Interviewer: The starting design is a nanobody against the Cdc37 Hsp90 binding domain-containing protein of Rotaria socialis, with both chains numbered sequentially.

Target: MVGMIVLRVVQQNQLNLEKYGKCLDFDKSQQILEENIVLVCQEAYDYLVRWSINIAMDDDFVGMARVSNQALVIEFILKLIKNKKDGTIECTKAFFRRILTDGRYREDFRSEHHMLEQHINKRAQQQNGTVEAEDEKD

Starting design: QVQLVESGGGLVQPGGRLRLSCAASGFDFDFYSMQWYRQSPGTERELVAAIRPISGRTDYGDSVKGRFTISRDNAKTTVYLEMNSLKPEDTATYYCSASDDGTEYWGRGTQVTVSS

A model of the two together, with the target as the first chain:
């Protein structure tokens, strides 16, 4: 059933998901997610990661960083949901409260975002065939 | 009220193993870094291991790296320290600690003694 859910969430909410993915501001990001809580799901995360890979394949690393940041926000909220007994809206509020007010928590998030960017860049290079070119130089 | 309760300490022979646990309550565990510190008589308290709240990244003191493993279970609000290849110099009171960007909580400690 997960595959069917993925298709329906993205198809039915694509405009808001893409607006969210381009957002630069945590306060605005919180507003979009709270107004569209269905976007806090694995399928939205997967869409944003795939989108960020496609952006990196076009050498738009600033755009990739923006969209991958928004993907990671969803992932961190999903981890809170998994660990806590609170609902999705409560975990969303809790995440944004901490990311906006706690510098150590922001540093932890930024460190994970950097790792995600590295993985996305590697996957983008593999899809562009750059890995085969690098192997031929050895 | 905030509580950090360590358990699992005891007497063990050199080369032995122990697993410490720290049960936490009274604060939002998911947002706190968790640490183990230790202190022997006549020494300063030293960092043994730390684990970040969401990423799970870990840091270790040089003397325990490769032998000790910190882990956390956020659903159970518990942090663990797996201690392998124990040495007499690991003898100390081990303290659990929780910290964020302005607050630090401490447990009462549990004794670990490594002796023949």
């Amino acid at each position: 059933m997960v595959g069917m859910i993925v298709l329906r969430v993205v198809q039915q909410n694509q405009l808001n998901l893409e607006k969210y993915g381009k957002c630069l501001d945590f306060d605005k990001s919180q507003q979009i997610l709270e107004e569209n809580i269905v976007l806090v799901c694995q399928e939205a995360y997967d869409y944003l990661v795939r989108w960020s890979i496609n952006i990196a394949m076009d050498d738009d690393f600033v755009g990739m960083a923006r969209v991958s940041n928004q993907a990671l926000v969803i992932e961190f909220i999903l981890k809170l949901i998994k660990n806590k007994k609170d609902g999705t809206i409560e975990c969303t509020k809790a995440f944004f409260r901490r990311i906006l007010t706690d510098g150590r928590y922001r540093e932890d998030f930024r460190s994970e975002h950097h790792m995600l960017e590295q993985h996305i860049n590697k996957r983008a290079q593999q899809q562009n065939g750059t890995v085969e070119a690098e192997d031929e130089k050895d | 009220q905030v509580q950090l309760v360590e358990s699992g300490g005891g007497l063990v022979q050199p080369g032995g193993r122990l697993r410490l646990s720290c049960a936490a309550s009274g604060f939002d565990f998911d947002f706190y870094s968790m640490q183990w510190y230790r202190q022997s008589p006549g020494t300063e308290r030293e960092l043994v291991a730390a684990i970040r709240p969401i990423s799970g990244r870990t840091d270790y003191g040089d003397s325990v790296k490769g032998r000790f493993t910190i882990s956390r279970d956020n659903a159970k609000t518990t942090v663990y320290l797996e201690m392998n290849s124990l040495k007499p110099e690991d003898t100390a009171t081990y303290y659990c600690s929780a910290s964020d960007d302005g607050t630090e909580y401490w447990g009462r400690g549990t004794q670990v003694t490594v002796s023949s």

How does it sit?

Designer: Against a mostly helical surface. The binder's F31 and I54 cover a hydrophobic patch including target F76, L80 and Y105. Around it, binder D28, R57 and D100 form salt bridges with target K84, E112 and R98, respectively. All structures and binding changes here are computed, not measured.

Interviewer: The first trial combines P53->N and I54->P in CDR2 with D101->Y in CDR3. Is predicted binding more or less avid?

Designer: Far less avid, and the model cannot place the binder reliably. I54 lies against target F76 and Y105, and its backbone hydrogen-bonds to D108. Proline has less reach and no backbone NH, which may matter, but the changes beside it and at D101, near target R104, could also contribute.

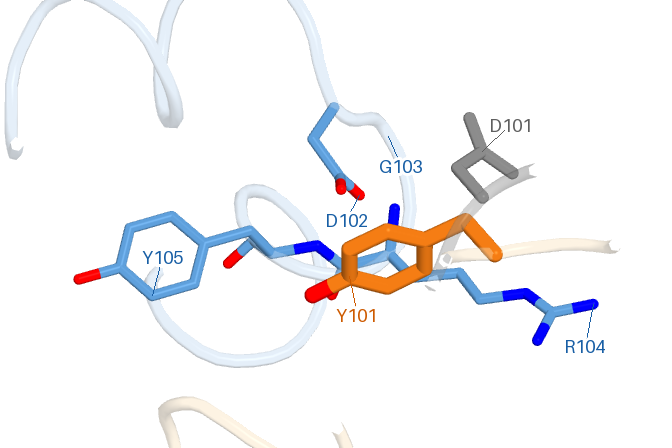
D101->Y overlaid on the earlier pose near target D102, G103 and R104, with the old side chain gray, the new one orange and target residues blue. Throughout, dashed lines are the polar contacts of just the one model drawn; the text goes by what most predictions agree on, which may be fewer bonds.

Interviewer: Does D28->E in CDR1 improve predicted binding?

Designer: Yes, and it becomes the incumbent. Aspartate pairs only with target K84, while glutamate also bridges to R97 and R98. The extra methylene apparently carries the negative charge farther into this basic cluster.

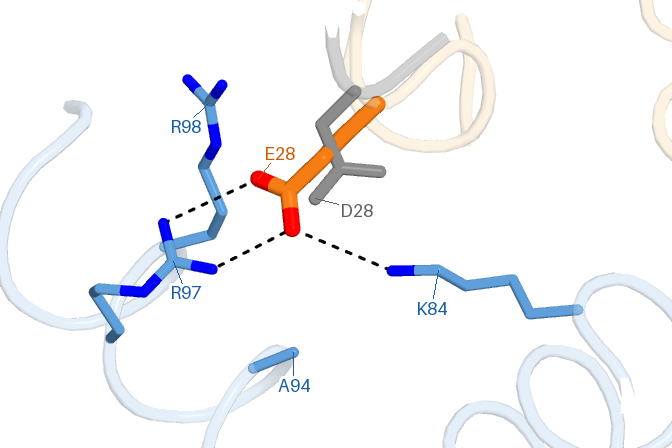
D28->E with target K84, R97 and R98.

Interviewer: Would S55->R in CDR2 be expected to beat the incumbent?

Designer: Probably not; it falls far short, with no dependable pose. Serine hydrogen-bonds to target D108 through both side chain and backbone. An acidic neighborhood sounds suitable for arginine, but this version of the loop may not accommodate it.

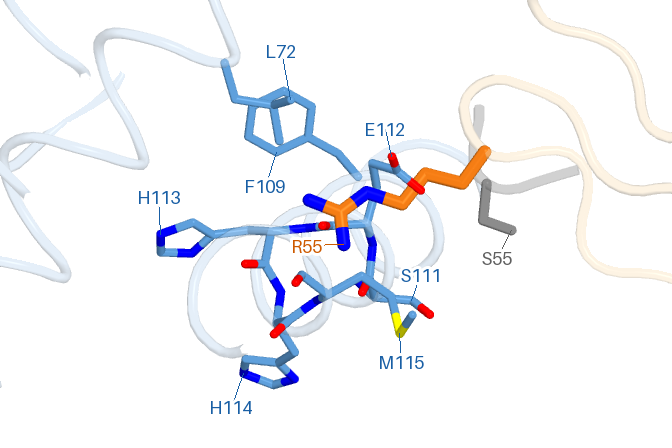
S55->R overlaid on the earlier pose near target F109, E112 and M115.

Interviewer: Take D30->Q in CDR1 with R52->N and I54->Y in CDR2. More or less avid in the model?

Designer: Far less, and the placement is uncertain. In the incumbent, D30 touches target L80 and hydrogen-bonds to N83, R52 rests against D108, and I54 nestles among F76, Y105 and F109. Tyrosine might crowd that site, though two charges disappear as well.

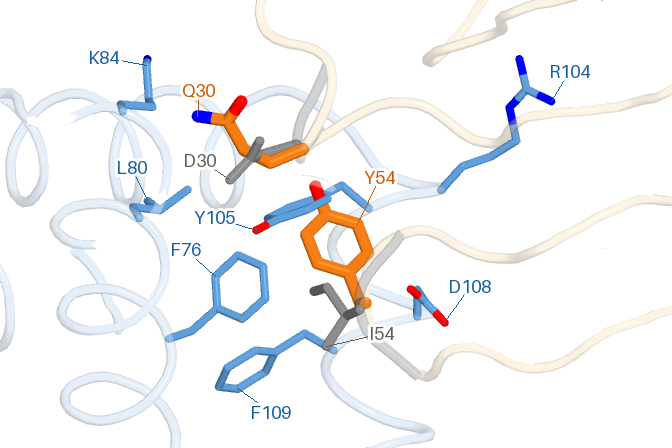
I54->Y and D30->Q overlaid on the earlier pose near target F76, L80 and Y105.

Interviewer: Do E28->R, D30->S and R52->K together improve computed binding?

Designer: No, it declines sharply and no clear pose emerges. Arginine at 28 would face target K84, R97 and R98, turning attraction into repulsion. That is a plausible cause, but the contacts of binder D30 and R52 are at stake too.

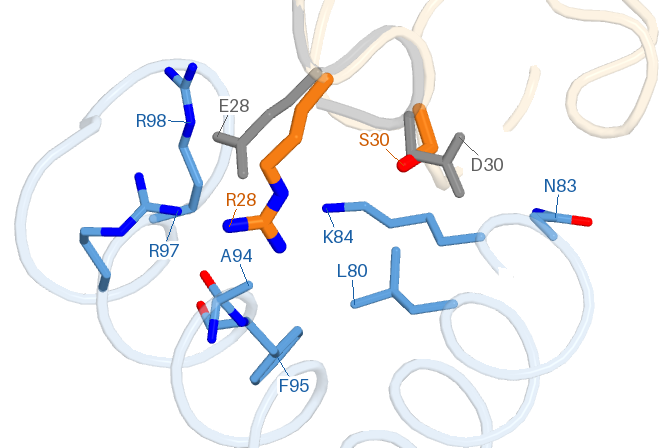
E28->R and D30->S overlaid on the earlier pose near target L80, K84, R97 and R98.

Interviewer: If built, would a variant with D30->R, S55->P and D101->N come out ahead?

Designer: It is predicted to fall far behind, without a settled position. Arginine brings positive charge near target K84, proline cannot donate serine's hydrogen bonds to target D108, and asparagine removes a negative charge beside target R104. Any of these could hurt.

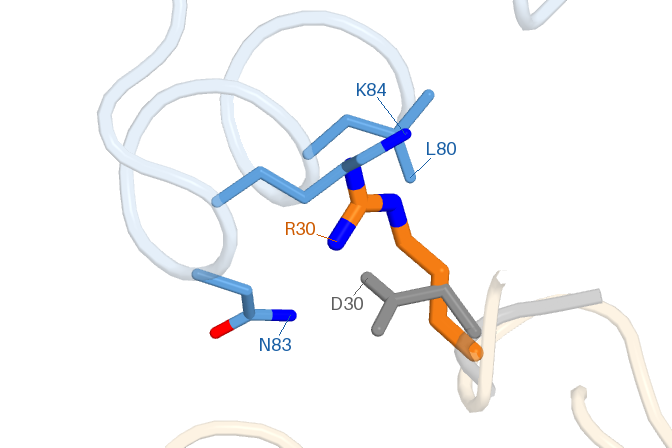
D30->R overlaid on the earlier pose near target L80, N83 and K84.

Interviewer: With I54->L alone, is modelled binding more or less avid?

Designer: More avid, so leucine joins E28 in the incumbent. It meets the same target residues, F76, Y105, D108, F109 and E112, and keeps the backbone hydrogen bond to D108. Binder S55 now also leans on E112. Moving the branch point outward may improve the fit, though the contacts say little about why.

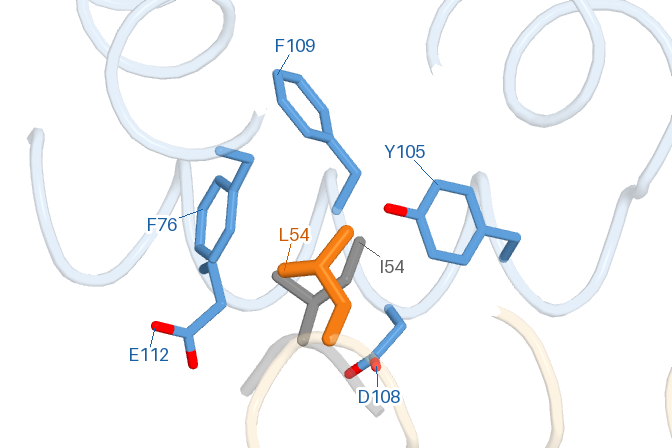
I54->L among target F76, Y105, D108, F109 and E112.

Interviewer: With L54 in place, does S55->R improve predicted binding?

Designer: No, it drops steeply, and the pose is again unreliable. Serine's hydroxyl bond to target D108 is given up, and leucine next door is evidently not enough to make arginine fit.

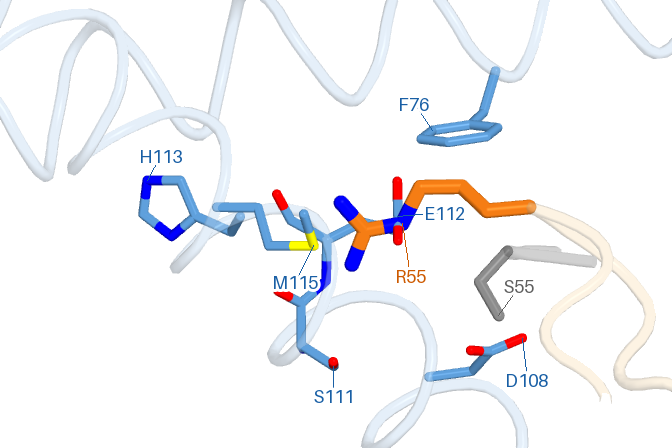
S55->R overlaid on the earlier pose near target D108, E112 and M115.

Interviewer: Would T103->E in CDR3 beat the incumbent?

Designer: Probably not; they are predicted to be about even, so threonine stays. Neither side chain makes lasting contact with the target, which presumably leaves the added charge without a partner.

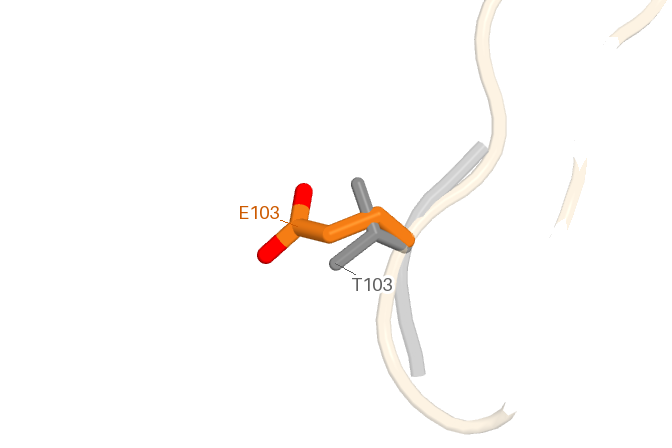
T103->E, with no target residue close enough to be drawn.

Interviewer: Is E28->Q predicted to bind more or less avidly?

Designer: Less avidly. Glutamine only grazes target K84, and the salt bridges from this position vanish, although binder D100 settles against target R98. Glutamine is about as long as glutamate, so reach seems useful here only with a negative charge.

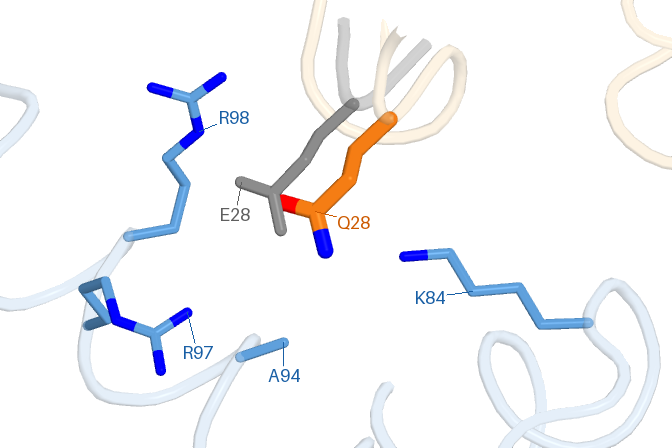
E28->Q with target K84, R97 and R98.

Interviewer: Now S55->R and G56->D in CDR2, with G102->S in CDR3. Does computed binding improve?

Designer: Yes, and all three enter the incumbent. R55 bridges to target E75 and E112 and lies against F76. D56 pairs with target K79, where glycine had no steady contact, and binder R57 gains contact with M115. These apparently outweigh the loss of the hydrogen bonds from binder positions 54 and 55 to target D108, and of R52's contact there.

Since arginine alone fares badly, it needs one or both companions. D56 is the likelier helper because binder S102 stays clear of the target, but neither is tested separately.

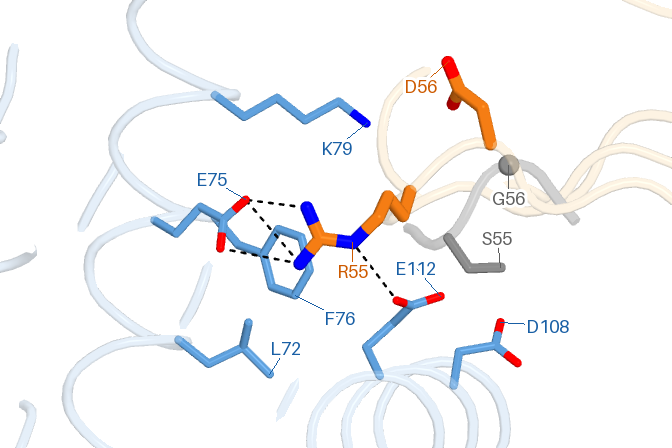
S55->R and G56->D with target E75, F76, K79 and E112.

Interviewer: Would F31->V, P53->D and D101->N together be expected to outdo that design?

Designer: No, they fall far short, and the model finds no convincing placement. F31 spans target L80, A94, F95, R98 and Y105, a space valine probably underfills. Aspartate also puts charge where proline meets target Y105, and D101's charge beside target R104 goes, so the blame cannot be assigned.

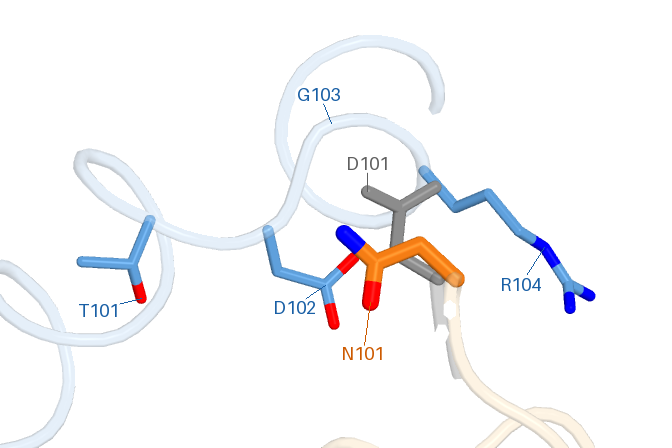
D101->N overlaid on the earlier pose near target D102, G103 and R104.

Interviewer: Consider F31->Y, Y32->Q and S33->D, all in CDR1. More or less avid?

Designer: Far less by prediction, with the pose in doubt. Tyrosine keeps the ring but adds a hydroxyl in a largely nonpolar pocket. Y32 and S33 only brush target R98 and R104, yet replacing them could reshape the loop that presents that ring.

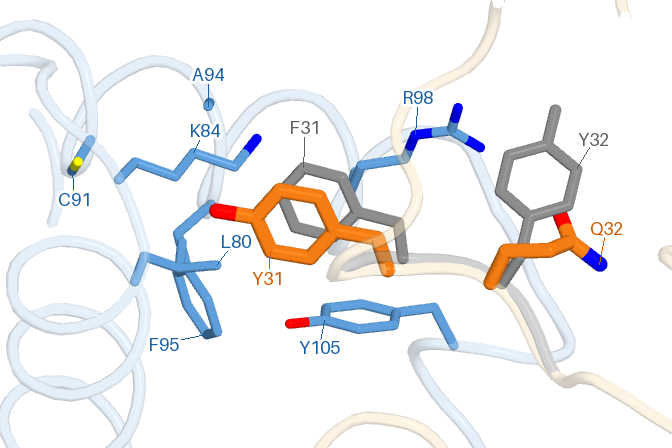
F31->Y and Y32->Q overlaid on the earlier pose near target L80, F95, R98 and Y105.

Interviewer: Do Y32->F, L54->F and T103->E improve modelled binding?

Designer: No, it declines. F54 lies toward target E75, F76, K79 and E112, giving up leucine's contacts with Y105, D108 and F109. Binder F31, P53 and R55 lose contact with target F95, Y105 and F76, respectively. F32 still just skims target R98 and E103 remains free, so I suspect the bulkier ring at 54, though it is not isolated.

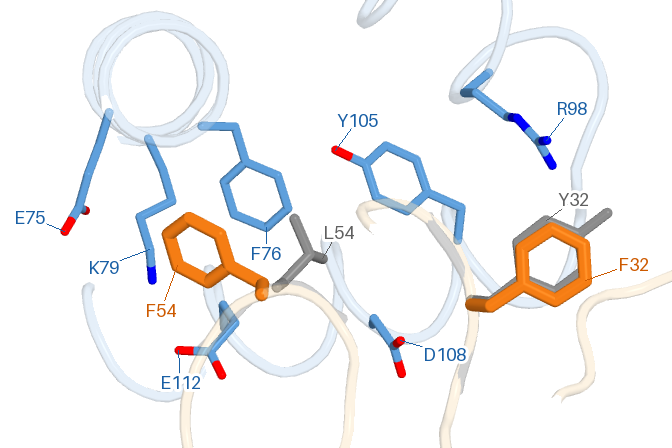
L54->F and Y32->F with target E75, F76, K79, R98 and Y105.

Interviewer: Would R57->K in CDR2 beat the incumbent?

Designer: Probably not; predicted binding is weaker. Arginine bridges to target E112 and lies along M115, whereas lysine hardly reaches S111 and E112. The charge is unchanged, which suggests that arginine's length and broad guanidinium group matter.

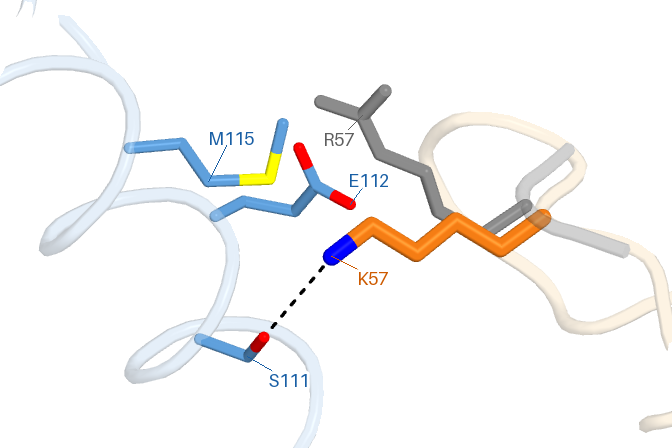
R57->K with target S111, E112 and M115.

Interviewer: What about F31->L and S33->T with D100->E in CDR3? More or less avid?

Designer: Far less avid in the prediction, which yields no trustworthy pose. Leucine lacks the flat ring that sits among target L80, F95 and Y105. D100 already bridges to target R98 and has a backbone hydrogen bond to R104, so extra length may only disturb it. Threonine's share is unknown.

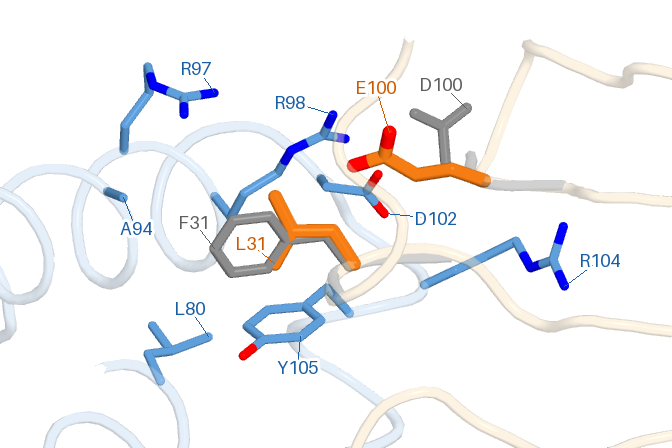
F31->L and D100->E overlaid on the earlier pose near target L80, R98, R104 and Y105.

Interviewer: Does D30->N by itself improve predicted binding?

Designer: No, it declines greatly, and the binder adopts a different pose. D30 rests against target L80 and K84, while N30 ends up in faint contact with the target's N54. Negative charge near K84 may help position the binder, but the old contacts show no salt bridge and do not explain so large an effect.

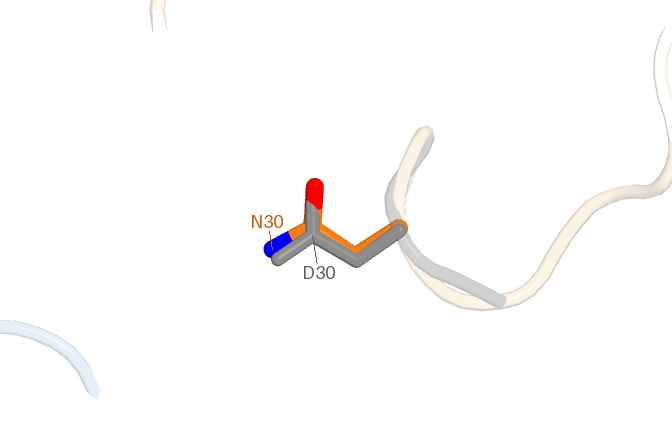
D30->N with the old binder laid onto the new pose and no target residue close enough to be drawn.

Interviewer: Would R57->H be expected to beat the incumbent?

Designer: No, it falls far short. Histidine, shorter and mostly neutral, loses the bridge to target E112 and the contact with M115. Binder R52 regains contact with target D108, but L54 leaves F109, and R55 leaves E75 and F76. R57 therefore seems to help hold its neighbors in place.

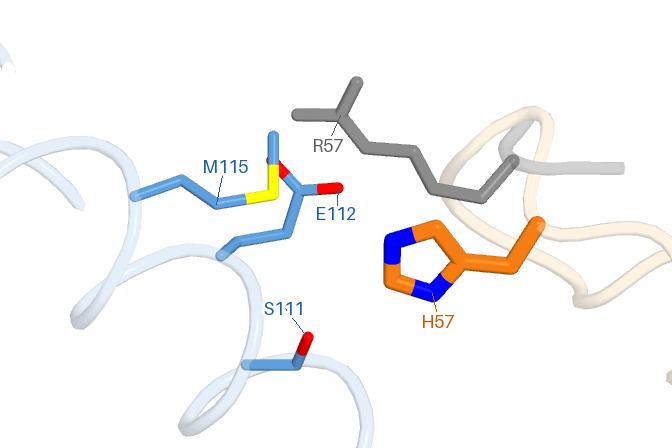
R57->H with target S111, E112 and M115.

Interviewer: Which design is best overall?

Designer: The one carrying D28->E, I54->L, S55->R, G56->D and G102->S. Its modelled interface is confident, and it is predicted to bind far better than the start.

Final design: QVQLVESGGGLVQPGGRLRLSCAASGFEFDFYSMQWYRQSPGTERELVAAIRPLRDRTDYGDSVKGRFTISRDNAKTTVYLEMNSLKPEDTATYYCSASDDSTEYWGRGTQVTVSS

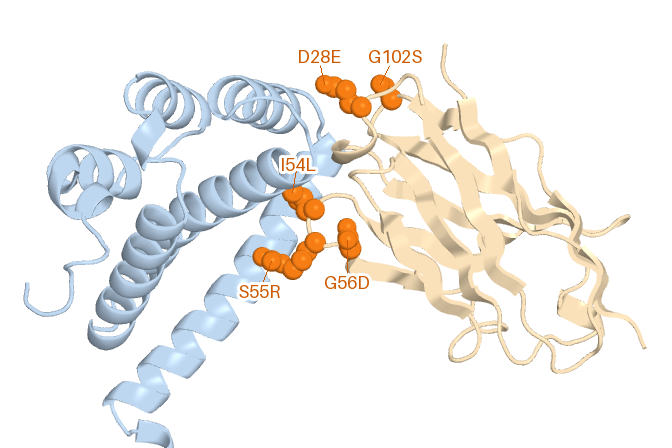
The whole final complex, with the target pale blue, the binder pale orange and the side chains that differ from the start as orange spheres.

Interviewer: What does this target want from a binder?

Designer: The predictions favor a hydrophobic center ringed by matched charges. Binder F31 fills the site around target L80, F95 and Y105, and L54 covers F76, Y105 and F109. Variants with an aromatic at 54, or without phenylalanine at 31, fare worse, though always alongside other substitutions.

The target's basic side favors acids on the binder: glutamate at 28 for R97 and R98, aspartate at 30 near K84, and the retained D100 and D101 by R98 and R104. Its acidic side favors arginines: R52 meets D108, R57 meets E112, and R55 reaches E75 and E112 when accompanied by S102 and by D56, which pairs with target K79.

The predictions argue against neutralizing binder positions 28 or 30, shortening R57, or introducing R55 on its own.